# Designing a nanobody against a 2'-5' RNA ligase family protein

The target was a 2'-5' RNA ligase family protein from Pseudomonadota.

Target sequence: MAISAFAVKVPSAETLVGDLRQRFDATTKLGVPAHITVLVPFMDPQYITPAVLDRVQRALNPVAAFSFSLGRVGRFPATAYLAPEPPEPFIAMTKALVDVFPDFPPYGGEHQGVVPYLTVAHGEPSEADAAAAELQKRLDASGGIVADCASVVLIENSTGRWEELHVFHLPSADTPARDD

Starting nanobody, numbered sequentially along the chain: EVQLLESGGGEVQPGGSLRLSCAASGFTLKHHFMSWYRQAPGKQREWVSTIFNPRVIQYAESVKGRFTISRDNAKNTLYLQMSSLRAEDTAVYYCAKFGDGENILLVNLDNAKYWGQGTLVTVKP

The predicted pose of the binder on its target:
């Protein structure tokens, strides 16, 4: 049995957190780069047909490409993360997918609402504490990063590693109107 | 320490119903893939059902429409509601947990890591 997920890759974050992720986030060993999850779990990849891909793209089309920043450390008990600002476009992408695929709510329906985040450490609370403290020192020194979201990737784990199945491009935010 | 304790097994007539329970301790059930397996005498253990949440559920073909997996997050308990029971459903039923981590991206769905001791279900002839 395999599953899939929608994510936004954030390669520019690797400069800030890549070494911390290697030490404290076991998903790096499964092929997962620095990312913000949009929706997990999604369907078993064997059921992802071209028609499903088309429905996904149409669901995402109302969400324009956007810029966001990563400059704030957040915590769950065993997790240290960066919180994106603004979070609303990420939440909109999640809601758009759930509206079309209601059998796949975020984290399977266990949470009221979705909080987008980029995981830096996950596992032991003491390691998450250490990672958060180091991350905060780096943010104090650098101010964080600004990144763009222009696409959402669909990844799947049928091989035991997370690999890209498809890339969905978001429309441009700025289309000039023409008068005539 | 992860522990899984099954209960609710017993004897039932064909066409009857049982609800199995699996009390979980040492972890919070709601963020983990959980499964039921069964093993009939002299047979290999076979997969019955897996749940992540009420909307992410799979069943073996042999039990679809007759069995319902569910959970109660407040009680940290997994359930298997069995109905329309048949003689071939006679088995020891095991609760199983995948992985040590709570991160969905770390789950290995081909290999359950923790098992309960099982509860016997006997469907009388």
């Amino acid at each position: 049995m395999a599953i899939s997920a929608f994510a936004v890759k954030v390669p520019s974050a690797e400069t800030l957190v890549g070494d911390l992720r290697q030490r404290f986030d076991a998903t790096t060993k499964l092929g997962v780069p620095a990312h913000i999850t949009v929706l997990v779990p999604f369907m078993d990849p064997q059921y992802i047909t071209p028609a499903v891909l088309d429905r996904v793209q149409r669901a995402l089309n109302p969400v324009a490409a956007f810029s966001f920043s990563l400059g704030r450390v957040g915590r769950f008990p065993a997790t240290a993360y960066l919180a994106p600002e603004p979070p609303e476009p990420f939440i909109a992408m999640t809601k758009a997918l759930v509206d079309v695929f209601p059998d796949f709510p975020p984290y399977g329906g266990e949470h009221q609402g979705v909080v987008p985040y980029l995981t830096v450490a996950h596992g032991e609370p003491s390691e998450a504490d250490a990672a958060a403290a180091e991350l905060q020192k780096r943010l104090d020194a650098s101010g964080g990063i600004v990144a763009d979201c222009a696409s959402v990737v669909l990844i799947e784990n049928s091989t035991g590693r997370w690999e890209e199945l498809h890339v969905f491009h978001l429309p441009s935010a700025d289309t000039p109107a023409r008068d005539d | 320490e992860v522990q899984l304790l099954e209960s609710g097994g017993g004897e039932v007539q064909p066409g009857g119903s049982l609800r199995l329970s699996c009390a979980a301790s040492g972890f919070t059930l709601k963020h983990h893939f959980m499964s039921w397996y069964r093993q009939a005498p002299g047979k290999q253990r076979e997969w019955v059902s897996t749940i992540f949440n009420p909307r992410v559920i799979q069943y073996a073909e042999s039990v679809k429409g007759r069995f319902t997996i569910s959970r109660d997050n407040a009680k940290n308990t997994l359930y298997l509601q069995m109905s329309s029971l048949r003689a071939e459903d006679t088995a020891v039923y095991y609760c199983a947990k995948f992985g040590d981590g709570e991160n969905i991206l770390l789950v290995n769905l081909d290999n359950a890591k923790y098992w309960g001791q099982g509860t016997l279900v006997t469907v009388k002839p």

All structures and binding effects here were computed rather than measured, so any of them may be mistaken.

## 1. F33W/E102N

With F33W in CDR1 and E102N in CDR3, computed binding went down. One mutation enlarged an aromatic ring, and the other removed a negative charge. Neither this variant nor the starting nanobody could be placed reliably on the target, so contacts offered no explanation. The starting design remained the template, the best design so far and the basis for the next trial.

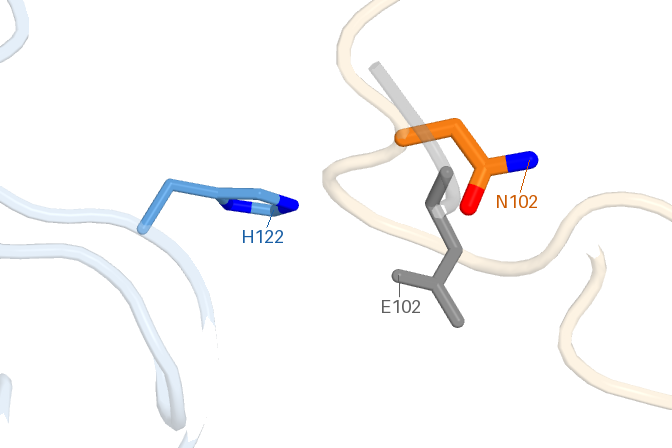
E102N is shown near target H122, with the old side chain gray, the new one orange and the target blue. The close-ups each come from a single predicted structure, whose polar contacts are dashed; the text follows the consensus of the predictions, so the two can differ.

## 2. N53T/A112Y

N53T in CDR2 and A112Y in CDR3 sent computed binding up sharply, and the variant became the template. The nanobody now had a well-defined position, in which its Y112 rested against target A26 and its T53 grazed target D103 and G108. The larger surface of tyrosine may have helped anchor CDR3, but these modest contacts hardly explained so large a gain, and neither mutation was tested alone.

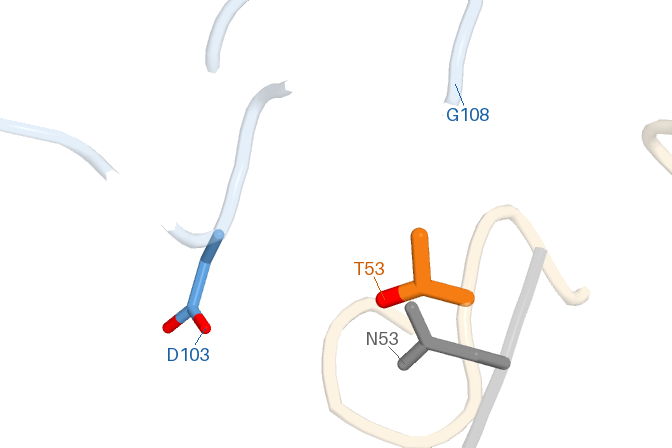
N53T is shown near target D103 and G108, with the old binder laid onto the new pose.

## 3. F33D/Q58T

After F33D in CDR1 and Q58T in CDR2, computed binding went far down. In the template, F33 lay against target P41, Y107 and G108, while Q58 hydrogen-bonded to the backbone of target A2. The variant had no dependable docking position and was dropped. A small, charged aspartate was probably a poor substitute for a ring on that largely nonpolar patch, and threonine may have been too short to reach the backbone.

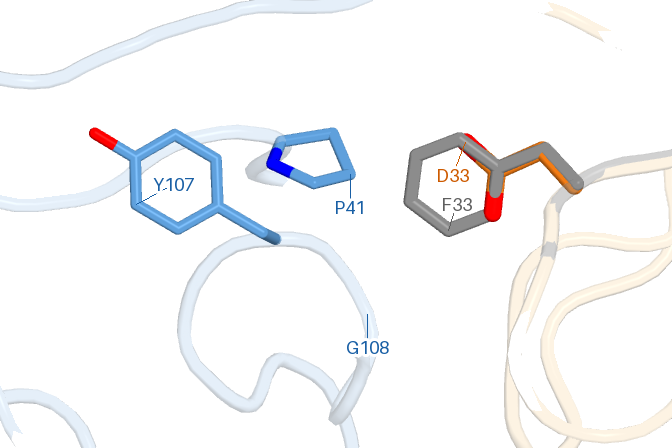
F33D is shown near target P41, Y107 and G108, with the variant laid onto the template's pose.

## 4. F98R/N103D

The CDR3 pair F98R/N103D brought computed binding down, leaving the template unchanged. Binder F98 had touched target M1, whereas arginine found no lasting partner. Binder N103 had both packed against and hydrogen-bonded to target H122. Aspartate stayed against that histidine, with a backbone hydrogen bond, but sat near target D25, where like charges may have repelled. Binder F33 also shifted from its usual patch to target M1, so the effects reached beyond the mutated sites.

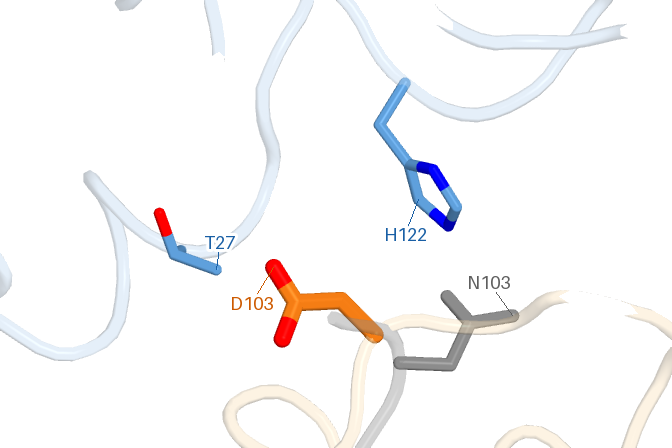
Binder mutation N103D is shown with target T27 and H122.

## 5. N103Y/L105K

When CDR3 received N103Y/L105K, computed binding went down steeply. The template's N103 had engaged target H122, and its L105 had packed against target T27 and W162, with a backbone hydrogen bond to the latter. The variant could not be placed with confidence and was discarded. Tyrosine may have been too bulky beside the histidine, or lysine too costly to bury where leucine had been.

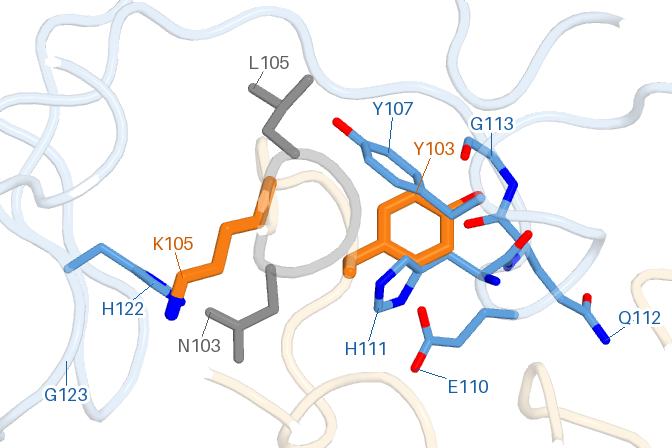
N103Y/L105K is laid onto the template's pose, with target residues including Y107, E110, H111 and H122.

## 6. F98Y/V107L

F98Y/V107L, also in CDR3, drove computed binding far down and was not kept. Binder F98 and V107 had both leaned on target M1, and the variant lacked a reliable binding mode. Both mutations were chemically mild, adding a hydroxyl to a ring and lengthening a branched side chain. Packing around the methionine may have been sensitive to shape, though the trial could not show which change mattered.

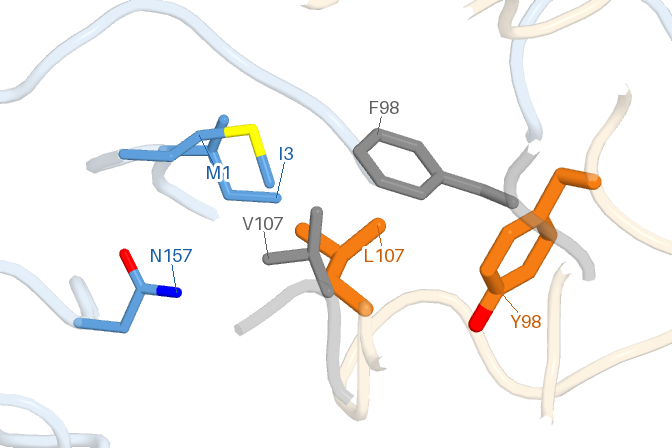
F98Y/V107L is shown with target M1, I3 and N157.

## 7. R55K/E102R

With R55K in CDR2 and E102R in CDR3, computed binding went up, and both mutations entered the template. Lysine preserved the packing and salt bridge with target D103. Binder E102 had hydrogen-bonded to target T37 and Y107 and touched Y117. Arginine instead lay against target F76, Y107, H111 and Y117, with a backbone hydrogen bond to Y117.

Its long chain and flat, charged tip plausibly suited these rings, although the gain belonged to the pair. Elsewhere, binder D100 gained a hydrogen bond to target H111, while binder L105 and L109 lost contact with target T27 and L30, respectively.

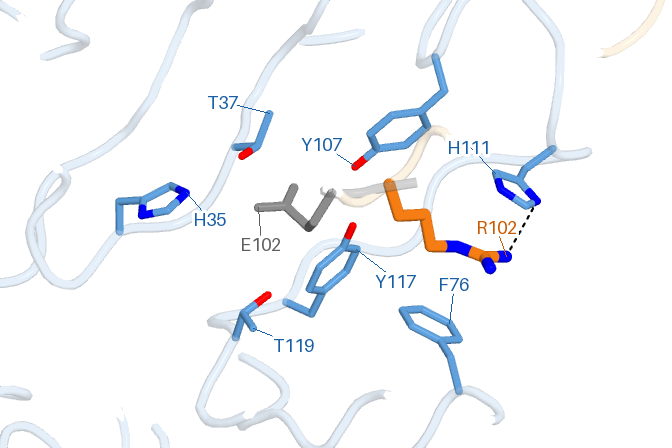
E102R is shown among target residues including T37, F76, Y107, H111 and Y117.

## 8. T53L/L105E

T53L in CDR2 and L105E in CDR3 took computed binding down by a wide margin, so the template stood. Binder T53 had fitted against target P105 and G108, and binder L105 against target V32 and W162. No trustworthy complex emerged for the variant. Leucine may have crowded the threonine site. Charges of both signs at binder position 105 had now accompanied large losses, suggesting that this spot preferred a hydrophobic side chain.

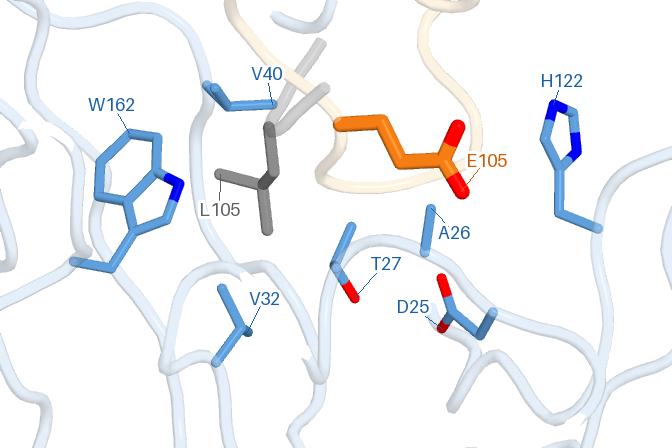
L105E is shown with target residues including T27, V32, V40 and W162.

## 9. V107I/K113Y

The CDR3 mutations V107I/K113Y moved computed binding up and were carried forward. Valine had contacted target M1, and isoleucine reached I3 as well. Binder K113 had lacked a steady partner, and tyrosine only brushed target M1. Binder I104 also gained packing against target I3 and P41, while binder F52 lost its contact with P41.

Isoleucine may have filled more space while preserving valine's branch next to the backbone, which the leucine of trial 6 lacked. A contribution from K113Y could not be excluded.

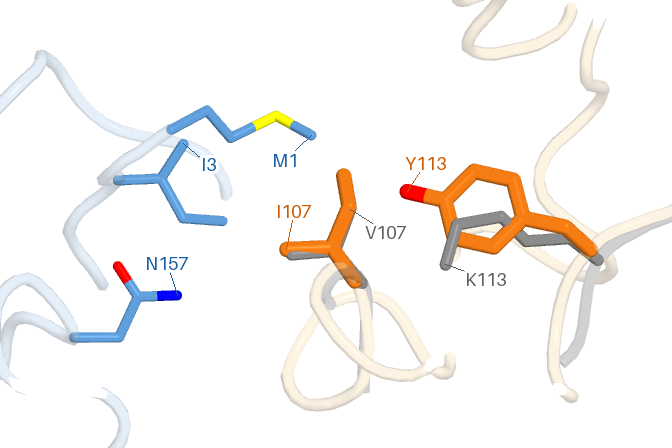
V107I/K113Y is shown with target M1, I3 and N157.

## 10. H31Y/D110E

H31Y in CDR1 and D110E in CDR3 left computed binding about level, and neither was adopted. At binder position 31, histidine and tyrosine alike only skimmed target G109 and E110. Neither acid at binder position 110 made a persistent contact. Both sites seemed too peripheral for these mutations to matter.

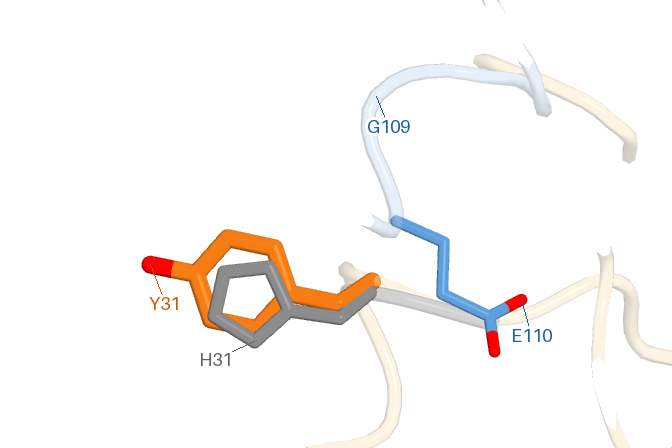
H31Y is shown beside target G109 and E110.

## 11. R102A/N103T

Following R102A/N103T in CDR3, computed binding went down heavily, and the template was retained. Alanine made a backbone hydrogen bond to target Y117 but gave up arginine's packing against F76, Y107, H111 and Y117. Threonine still touched target H122, without asparagine's hydrogen bond. Binder D100 also lost its bond to target H111. New contacts elsewhere, such as binder Y112 against target H122, apparently could not make up for the vacated aromatic cluster and the lost bonds.

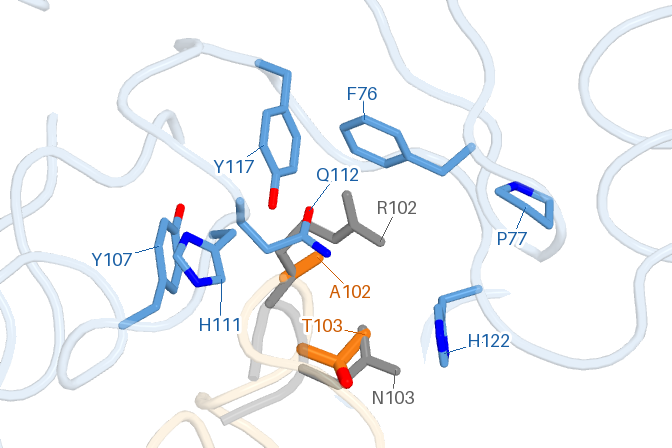
R102A/N103T is shown with target residues including F76, Y107, H111, Y117 and H122.

## 12. G101N/N108L

With G101N/N108L in CDR3, computed binding hardly moved, and the template stayed. Asparagine kept glycine's backbone hydrogen bond to target E110, and added packing and hydrogen bonding there, plus a bond to the backbone of target Y107. Leucine traded binder N108's bond to the backbone of target M1 for packing against M1 and N157.

Meanwhile, binder T53, D100 and R102 lost interactions with target G108, H111 and Y107, respectively. The local gains may simply have been offset by these losses.

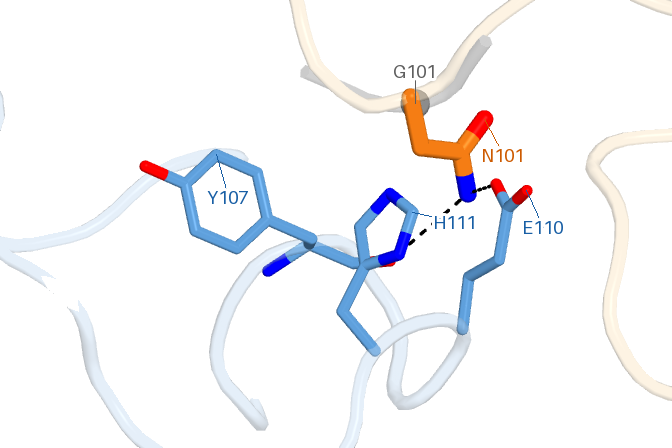
G101N is shown with target Y107, E110 and H111.

## 13. G101H/R102I

The neighboring CDR3 mutations G101H/R102I left computed binding roughly unchanged and were not carried forward. Histidine lost glycine's backbone bond to target E110 and only grazed target Y107. Isoleucine packed against target F76 and H122 and made a backbone bond to Y117, while binder D100 gained packing and a hydrogen bond with target H122. Set beside trial 11, this suggested that packing bulk at binder position 102 mattered more than positive charge, although the partner mutations differed.

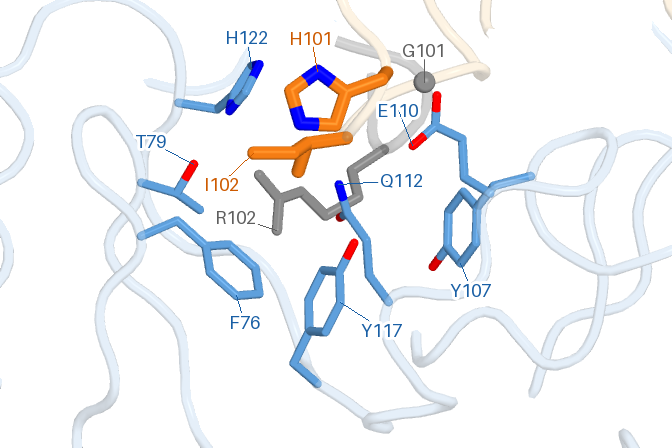
G101H/R102I is shown with target residues including F76, Y107, E110, Y117 and H122.

## 14. F33V/L106R

F33V in CDR1 and L106R in CDR3 pushed computed binding far down, and the variant was set aside. Valine held none of the phenylalanine's contacts with target P41, Y107 and G108, presumably for lack of reach. Binder L106 had rested on target A26 and T27, whereas arginine lay against T27 and H122 and formed a salt bridge with target D25. Binder I104 and L105 also lost contact with target I3 and V32, respectively. The new salt bridge seemed not to repay the lost nonpolar packing.

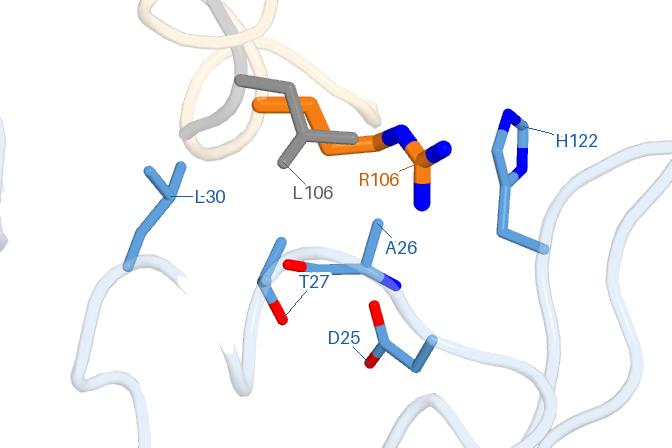
L106R is shown with target D25, A26, T27, L30 and H122.

## 15. T53S/I107P

After T53S in CDR2 and I107P in CDR3, computed binding went down sharply, and the template held. Binder T53 had contacted target P105 and G108, and binder I107 had contacted target M1 and I3. The variant had no convincing position on the target. Serine removed a methyl group that may have supported packing, and proline may have bent CDR3 out of shape.

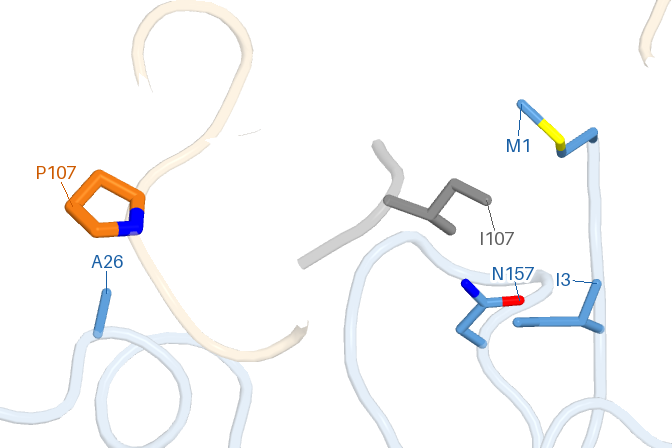
I107P is laid onto the template's pose, with target M1, I3, A26 and N157.

## What the predictions favored

The best design came from trial 9 and carried N53T/R55K/E102R/V107I/A112Y/K113Y. Its computed binding was far above that of the starting nanobody, and its interface was predicted with confidence.

Final sequence: EVQLLESGGGEVQPGGSLRLSCAASGFTLKHHFMSWYRQAPGKQREWVSTIFTPKVIQYAESVKGRFTISRDNAKNTLYLQMSSLRAEDTAVYYCAKFGDGRNILLINLDNYYYWGQGTLVTVKP

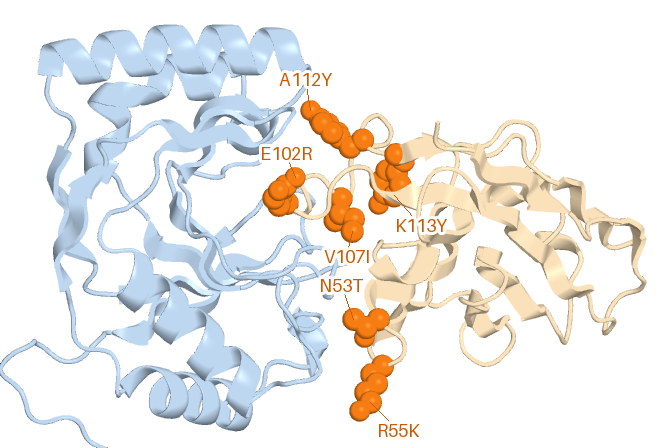
The whole final complex is shown with the target pale blue, the binder pale orange and the side chains that differ from the start as orange spheres.

CDR3 carried most of the modelled interface. The predictions favored a hydrophobic run of I104, L105, L106 and I107, covering target M1, I3, A26, T27, V32, V40, P41 and W162. They also favored a sizeable side chain at binder position 102, such as arginine or isoleucine, beside target F76, and an asparagine at binder position 103 to hydrogen-bond with target H122. Binder Y112 arrived with the largest gain, though its own role remained unclear.

Outside CDR3, the preferred binder had phenylalanine at 33 against target P41, Y107 and G108, a compact threonine at 53 against target P105 and G108, and a positive charge at 55 facing target D103. Binder W47, T50 and F52 packed around target M1, while binder H32 and Q58 hydrogen-bonded to target E110 and the backbone of A2, respectively.

Because mutations came in pairs, preferences at single positions remained inferences. With that caution, the predictions argued against charging binder positions 105 or 106, replacing F33, T53, F98 or N103, trimming position 102 to alanine, or putting leucine or proline at 107.